A phenylalanine on a loop, lying between two nearby cysteines, was the most distinctive residue of this site on a heavy metal transporter from an unclassified Methylibium. The binder was an antibody Fv, numbered here sequentially along each chain. All structures and changes in binding came from computation, not measurement.

Target: MRTPLILATAGLLFMASAQAVTTTKITVNGMVCAFCAQGIEKKLSALPQTRAVYVDLGEKIVAVEAREGQTIDVDKVRAEIKDAGYDVVKVEAIEQSVESLRAAAAKAKKK

Starting design: VH: QVQLQESGPGLVKPSETLSLTCTVSGFSISDYYLHWVRQAPGKGLEWLGVILLSGSTNYNTPFTSRLTISVDTSKNQFSLKLSSVTAADTAVYYCARDHYFRLDHWGQGTLVTVSS VL: EIVLTQSPDFQSVTPKEKVTITCRASQSVDRFLHWYQQKPDQSPKLLIKHASTLESGIPSRFSGSGSGTDFTLTINSLEAEDAATYYCQQNFTKSPTFGQGTKLEIK

Structure prediction before any mutation:
């Protein structure tokens, strides 16, 4: 019984899809406090699974992009946001990078 | 255990510079914003300033010309210097650790008396 | 600068009583109002964050309420160890400020 070809084919398929970006986008509620964005960004960037963080409390968004092959600990992210003084309104998994979100936000503000 | 300890001279002459050190243990000074707060005898708490991770400082407005806060990460210490002191600067001085601009850990405080 | 005004400045209290302390902000600080306890000859201790959330290890007889400009700290069934000065503090701005304090003494 020989099945090594099936494993090789499955391996190639996984390699082709390995570039998917996974970002946790969190909608928050609360008024902007002076240093809250910096504090949230610092705490979330220190998590082992974090590749990048975007915090825009004026737009009520916290986004955390996972490192390749990693999963963001959503419960810990919720806890940090609440400890900063904000409510978590919605949590979404999206395929958009933090860099793309930051660029889109900068472009929207110019309009 | 998280600990902060203030140290420095308890008596300073008017017009001289008050200089204090806060030595911390149980955490790295490079990971937290750090604050100084003082309390004149029988009076309330007065926030003096904070040093951020970048080394940038933010001082309470009345102190901007006299106050310097600095860090020495190799010694896990940060310091306060207040120049041109008067009797009005007599107080217990506290160092405190930041958590979203709440002060969750405080030193014991050290009394500094400004007297001739 | 946001000025926090506490009331009363001083209160003589009896054990087991309910005690209420107020803090009024000169402008809205939303929920960014916190309470500290300072016992005689001790450093301050954070009690309540975000107006109403007890810090870990704080007895449930302490509670807080309010948002915007008007805030209240309540001690239900006062204990002798609660004799202290209580401060409110805002962190809504880059220059945090404290209230002037409310001193509680046991009768």
């Amino acid at each position: 019984m020989r099945t090594p070809l099936i494993l090789a084919t499955a391996g190639l398929l996984f390699m082709a899809s390995a570039q998917a970006v996974t970002t946790t986008k969190i909608t928050v509620n609360g008024m902007v406090c002076a240093f809250c964005a910096q504090g949230i960004e610092k705490k979330l960037s220190a998590l082992p699974q974090t590749r990048a963080v975007y915090v825009d409390l004026g737009e009520k968004i916290v986004a955390v992009e996972a490192r390749e092959g990693q999963t963001i600990d959503v419960d810990k992210v919720r806890a940090e946001i609440k400890d900063a003084g904000y409510d978590v309104v919605k949590v979404e998994a999206i395929e958009q990078s933090v860099e793309s979100l930051r660029a889109a936000a900068a472009k929207a503000k110019k309009k | 255990q998280v600990q902060l300890q203030e140290s420095g001279p308890g008596l300073v002459k008017p017009s001289e510079t008050l200089s204090l050190t806060c030595t911390v243990s149980g955490f790295s000074i490079s990971d937290y914003y750090l604050h100084w707060v003082r309390q004149a005898p029988g009076k309330g708490l007065e926030w003096l300033g904070v040093i951020l991770l970048s080394g940038s400082t933010n001082y309470n407005t009345p102190f901007t010309s006299r106050l310097t806060i600095s860090v020495d990460t190799s010694k896990n210490q940060f310091s306060l210097k207040l120049s041109s002191v008067t009797a009005a600067d007599t107080a217990v001085y506290y160092c405190a650790r930041d958590h979203y601009f709440r002060l969750d850990h405080w030193g014991q405080g050290t009394l500094v008396t400004v007297s001739s | 600068e946001i000025v926090l005004t506490q009331s009363p400045d001083f209160q003589s209290v009896t054990p087991k009583e309910k005690v209420t302390i107020t803090c009024r902000a000169s402008q809205s600080v939303d929920r960014f109002l916190h309470w500290y306890q300072q016992k005689p000859d001790q450093s301050p201790k954070l009690l309540i964050k975000h107006a109403s959330t007890l810090e870990s290890g704080i007895p449930s007889r302490f509670s807080g309420s309010g948002s915007g400009t008007d805030f209240t700290l309540t001690i239900n069934s006062l204990e002798a160890e609660d004799a202290a000065t209580y401060y409110c503090q805002q962190n809504f701005t880059k220059s945090p400020t404290f209230g002037q304090g409310t001193k509680l003494e046991i009768k």

Binder residues are marked VH or VL, and all others belong to the target.

## VL His50 to Tyr

VL His50 in CDR-L2, which lay against Asp83, Ala84 and Gly85 and hydrogen-bonded to the backbone there, became Tyr. Predicted binding was greatly reduced from the start, and the complex could not be modelled reliably. The larger ring probably did not fit so near the target's backbone.

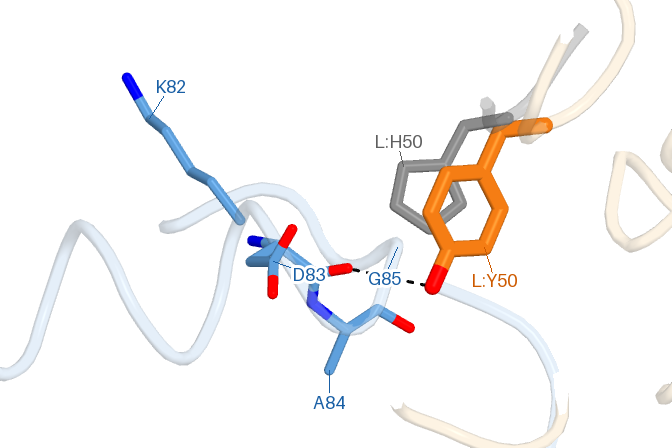
VL His50 to Tyr beside Asp83 to Gly85, with the old side chain gray, the new one orange and target residues blue. Dashes in these pictures mark polar contacts in a single prediction; the discussion ignores those that don't recur across predictions.

## VL Arg31 to Thr

Thr replaced VL Arg31 in CDR-L1, which formed a salt bridge with Asp87 and a hydrogen bond to the Gly85 backbone. The predicted effect was strongly negative. No dependable binding geometry emerged, but Thr, short and uncharged, seemed unlikely to supply either interaction.

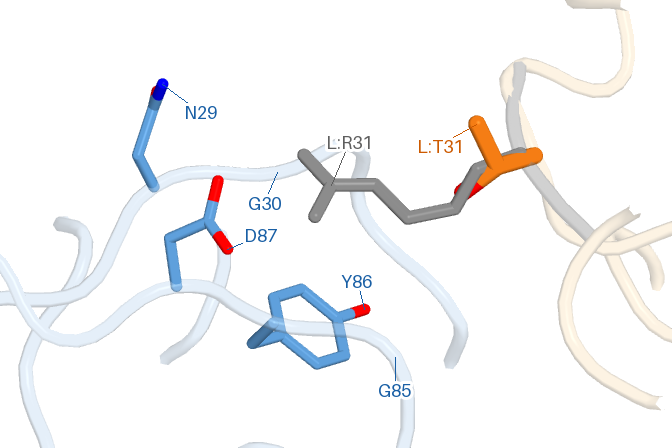
VL Arg31 to Thr, with Gly85, Tyr86 and Asp87.

## VH Leu53 to Tyr

VH Leu53 in CDR-H2, resting against the helix residue Lys42, was changed to Tyr. Predicted binding was improved, making this the best design so far. The ring kept that contact, perhaps offering the lysine a broader surface. Elsewhere, VL Phe32 gained contact with Cys36, while VH Asp31 lost its backbone hydrogen bond to Lys42.

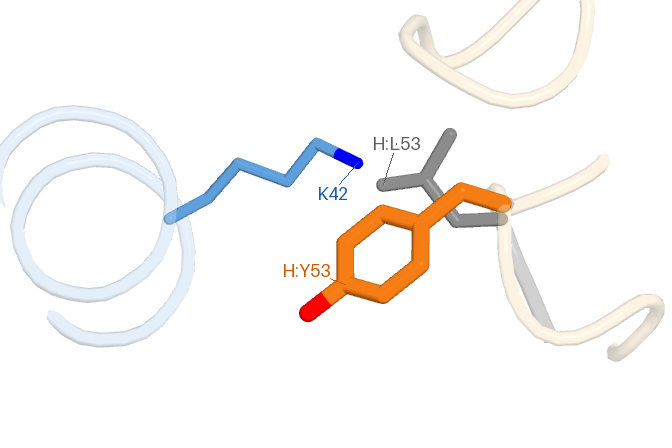
VH Leu53 to Tyr beside Lys42.

## VL Phe92 to Tyr

This mutation added a hydroxyl to VL Phe92 in CDR-L3, which touched Met31 and Cys33 and shared a backbone hydrogen bond with Ala34. The variant was expected to be a weaker binder. Tyr kept Met31 and Ala34 but lost Cys33, suggesting that a polar tip suited this sulfur-rich patch poorly.

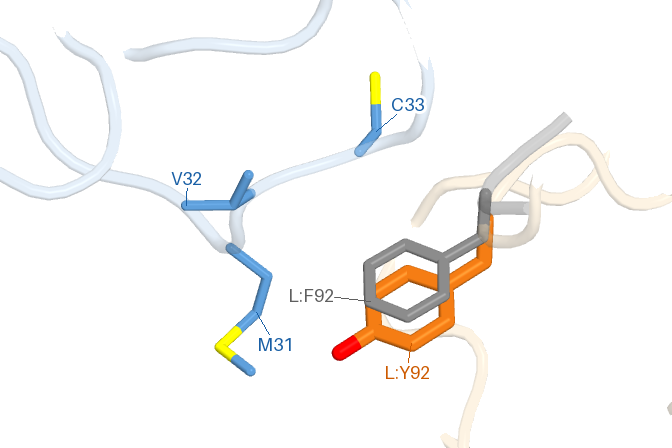
VL Phe92 to Tyr, with Met31, Val32 and Cys33.

## VL Pro96 to Tyr

VL Pro96 in CDR-L3 had no consistent contact with the target and was replaced by Tyr. The mutation was predicted to improve binding and was carried forward. Tyr only grazed Phe35, but new hydrogen bonds linked VH Ser30 to Lys42, VH Asp31 to Lys43 and VH Tyr33 to the Phe35 backbone. Although some packing was lost elsewhere, the Fv may have settled into a better position.

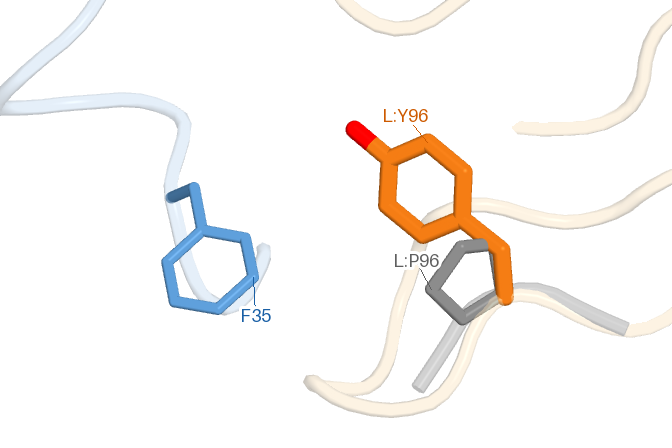
VL Pro96 to Tyr near Phe35.

## VL Asp30 to Asn

In CDR-L1, VL Asp30 lay against Met31 and hydrogen-bonded to its backbone. Changing it to Asn sharply reduced predicted binding. Asn still touched Met31 but lost the hydrogen bond, and VL Phe92 lost its Met31 contact too. The carboxylate was probably the better acceptor for that backbone.

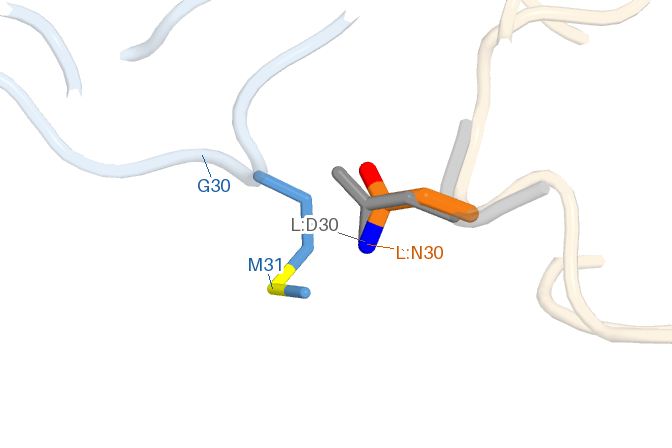
VL Asp30 to Asn, with Gly30 and Met31.

## VH His99 to Asp

Asp replaced VH His99, a CDR-H3 residue hydrogen-bonded to Asp83. Predicted binding was essentially unchanged, and His was retained. The new carboxylate formed a salt bridge with Lys43 but sat near the like charge of Asp83, so gain and cost may have cancelled.

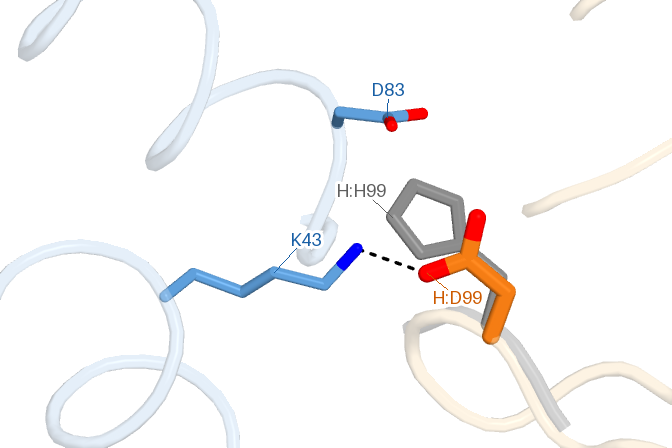
VH His99 to Asp, with Lys43 and Asp83.

## VL Lys94 to Asp

VL Lys94 in CDR-L3, which lay along Ala34 and Phe35, became Asp. This variant was expected to be a much weaker binder. Asp touched only Phe35, and VH Phe101 lost contact with Gly39 and Ala84. The long lysine chain may have helped seat the loop, though length and charge changed together.

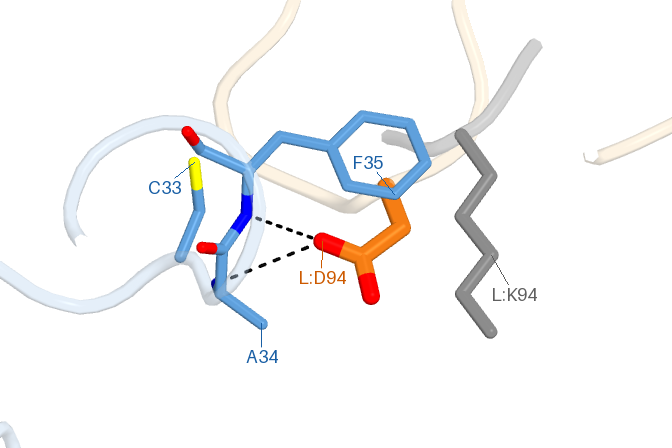
VL Lys94 to Asp beside Cys33, Ala34 and Phe35.

## VH Ser30 to Arg

VH Ser30 in CDR-H1, whose backbone hydrogen-bonded to Lys42, was mutated to Arg. This was predicted to impair binding severely. The Fv could not be placed with confidence, so repulsion from Lys42 and Lys43 was only a possible explanation.

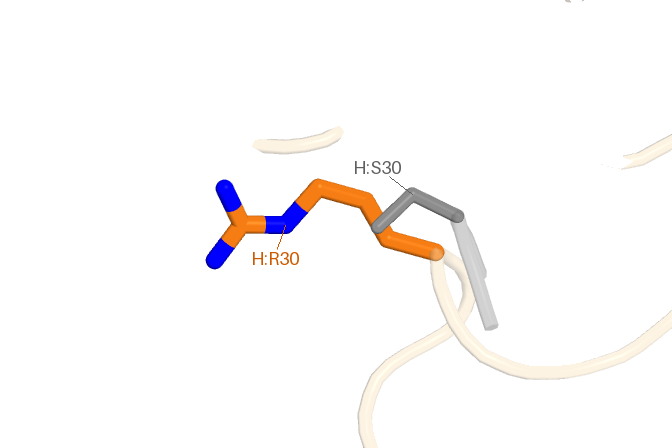
VH Ser30 to Arg, with no target residue close enough to show.

## VH Tyr100 to Ser

VH Tyr100 in CDR-H3 nestled among Ile40, Lys43, Glu80, Asp83 and Ala84 and hydrogen-bonded to Glu80. With Ser in its place, predicted binding was greatly reduced. Ser reached only Asp83, and its hydrogen bond there apparently could not replace a ring spanning both helices.

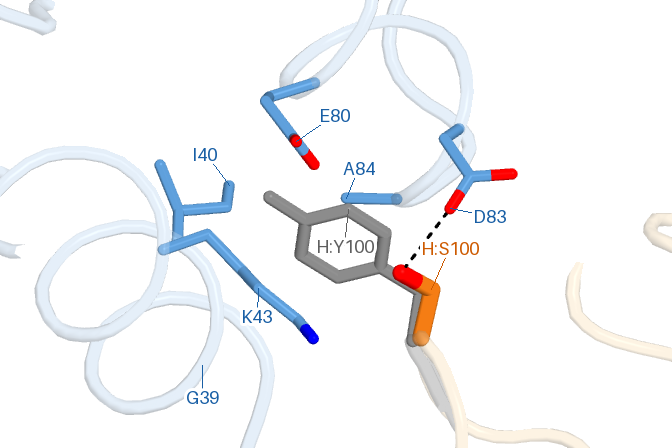
VH Tyr100 to Ser among Ile40, Lys43, Glu80, Asp83 and Ala84.

## VL His50 to Asp

VL His50, now touching Ala84 and Gly85 and hydrogen-bonded to the Asp83 backbone, was changed to Asp. The predicted effect was large and negative, and the modelled complex was too uncertain to interpret. A carboxylate was probably unwelcome beside Asp83 and the backbone carbonyls.

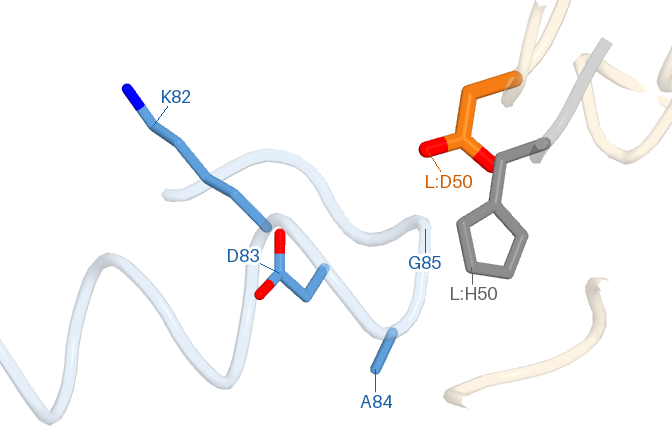
VL His50 to Asp beside Lys82 to Gly85.

## VH Asn58 to Ser

VH Asn58 in CDR-H2, which bordered Phe35, was shortened to Ser. The variant was expected to be a stronger binder and became the best design so far. Ser also touched Phe35, and the contacts did not explain the gain.

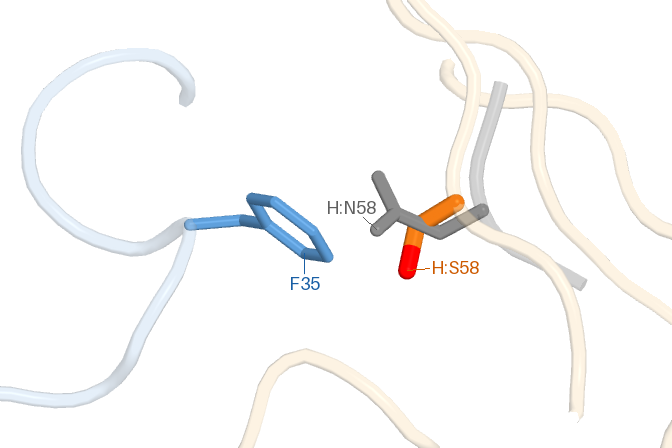
VH Asn58 to Ser next to Phe35.

## VL Asp30 to Tyr

Tyr took the place of VL Asp30, the hydrogen-bond partner of the Met31 backbone. Predicted binding was reduced. The ring leaned on Met31 without that bond, and VL Phe32 gained contact with Met31 as VL Phe92 lost it. As with Asn, the missing hydrogen bond was the likely cost.

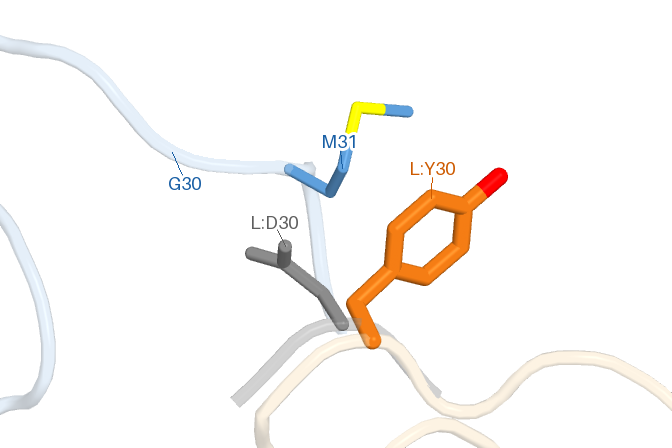
VL Asp30 to Tyr, with Gly30 and Met31.

## VL His50 to Arg

VL His50, set against the stretch from Asp83 to Gly85, became Arg. The mutation was predicted to impair binding, even though Arg formed a salt bridge with Asp83 and hydrogen bonds to the Lys82 and Asp83 backbones. Taken with Tyr and Asp, this suggested that the compact fit of His mattered more than added polar contacts.

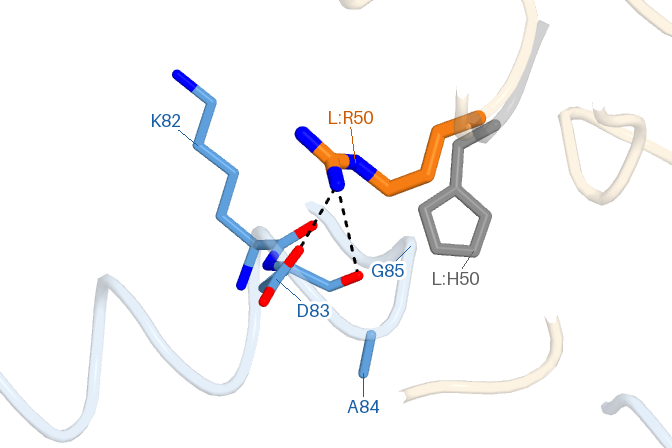
VL His50 to Arg beside Lys82 to Gly85.

## VH Tyr32 to Leu

Leu replaced VH Tyr32, a CDR-H1 residue that just brushed Lys43. The predicted effect was negative. Leu made no lasting target contact, and its neighbors VH Asp31 and VH Tyr33 lost hydrogen bonds to Lys43 and Phe35, respectively. The ring may have braced CDR-H1.

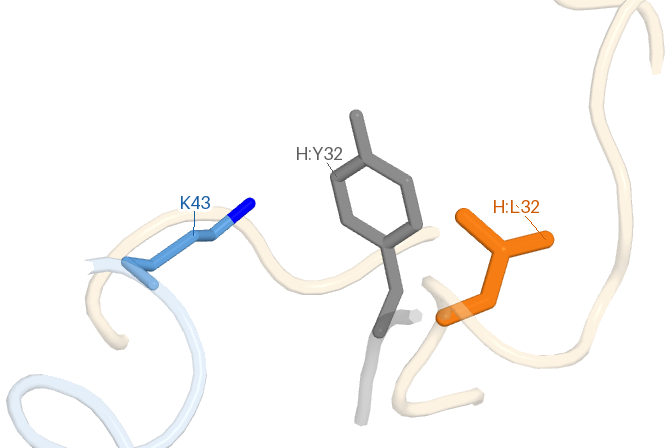
VH Tyr32 to Leu near Lys43.

## VH Tyr53 to Asp

VH Tyr53, by now covering Gln38, Gly39 and Lys42, was mutated to Asp. A weaker binder was expected from this change. Asp formed a salt bridge with Lys42 but gave up Gln38 and Gly39. As in the comparison with Leu, a broad ring seemed to suit this helix face better.

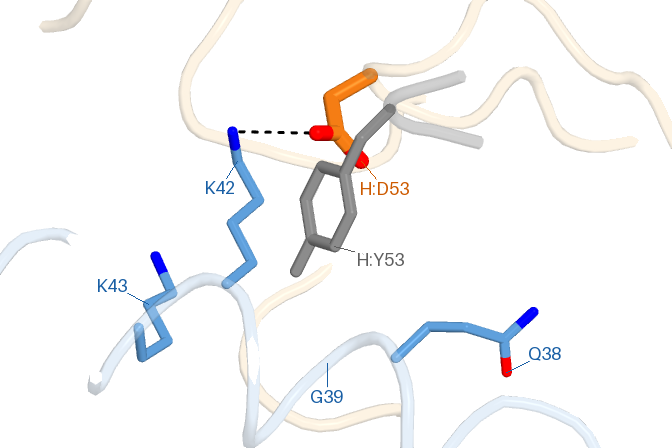
VH Tyr53 to Asp, with Gln38, Gly39, Lys42 and Lys43.

## VH Val50 to Leu

VH Val50 in CDR-H2, in marginal contact with Phe35, was lengthened to Leu. Predicted binding stayed about the same, so Val was kept. Leu met Phe35 more fully, but the extra contact apparently brought no net benefit.

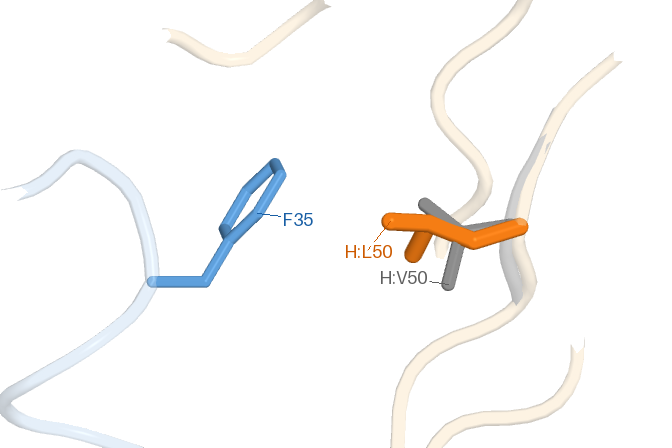
VH Val50 to Leu next to Phe35.

## VH Ser30 to Arg with VH Ser58

VH Ser30, its backbone still bonded to Lys42, was changed to Arg in the design carrying VH Ser58. Predicted binding was reduced. Arg only skimmed Lys42 and the backbone bond was gone, consistent with a long cation being poorly suited to this lysine-bearing edge.

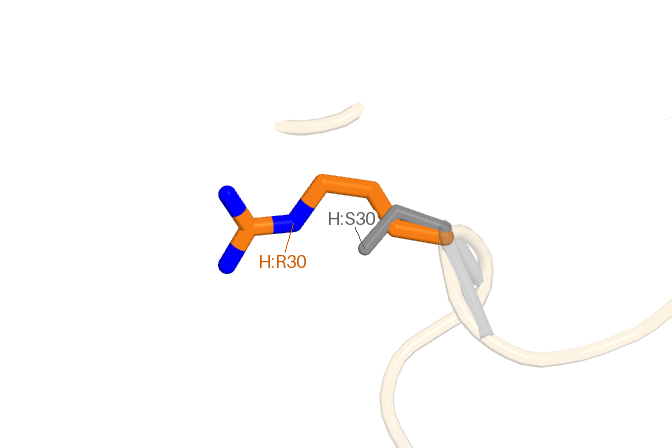
VH Ser30 to Arg, with no target residue near enough to draw.

## The best design

The best design combined VH Leu53 to Tyr, VL Pro96 to Tyr and VH Asn58 to Ser. It was expected to be a much stronger binder than the start, and its interface was modelled with confidence.

Final design: VH: QVQLQESGPGLVKPSETLSLTCTVSGFSISDYYLHWVRQAPGKGLEWLGVILYSGSTSYNTPFTSRLTISVDTSKNQFSLKLSSVTAADTAVYYCARDHYFRLDHWGQGTLVTVSS VL: EIVLTQSPDFQSVTPKEKVTITCRASQSVDRFLHWYQQKPDQSPKLLIKHASTLESGIPSRFSGSGSGTDFTLTINSLEAEDAATYYCQQNFTKSYTFGQGTKLEIK

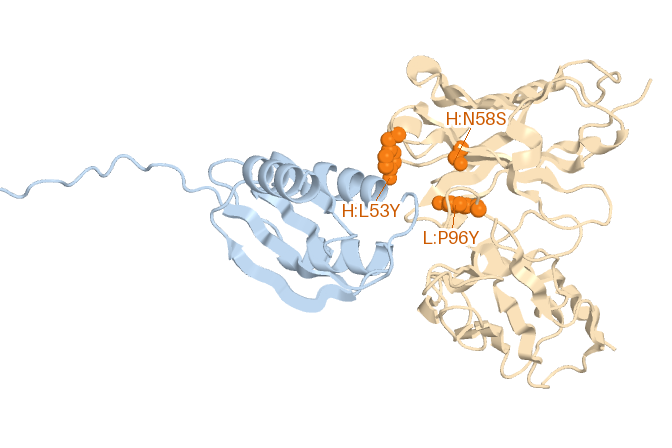
The whole final complex, with the target pale blue, the binder pale orange and side chains that differ from the start as orange spheres.

## What the predictions favored

On the target's helices, the predictions favored aromatic rings: VH Tyr100 reaching from Ile40 to Glu80, and VH Tyr53 over Gln38, Gly39 and Lys42. Around Phe35, they favored VL Tyr96, a small VH Ser58 and the long VL Lys94, alongside VH Tyr33, VH Leu52 and VH Phe101, which were not varied. The Met31 and Cys33 patch was better served by the nonpolar VL Phe92 than by Tyr.

The favored polar contacts were specific: VL Asp30 for the Met31 backbone, VL Arg31 for Gly85 and Asp87, and the compact VL His50 for Asp83 to Gly85. VH Arg102 and VL Lys49, also not varied, paired with Asp83.

The predictions argued against replacing VL Asp30, VL Arg31 or VL His50, removing the rings at VH positions 32, 53 and 100, or placing Arg at VH 30 or Asp at VL 94. They gave no support for trading a well-fitting side chain for a new salt bridge.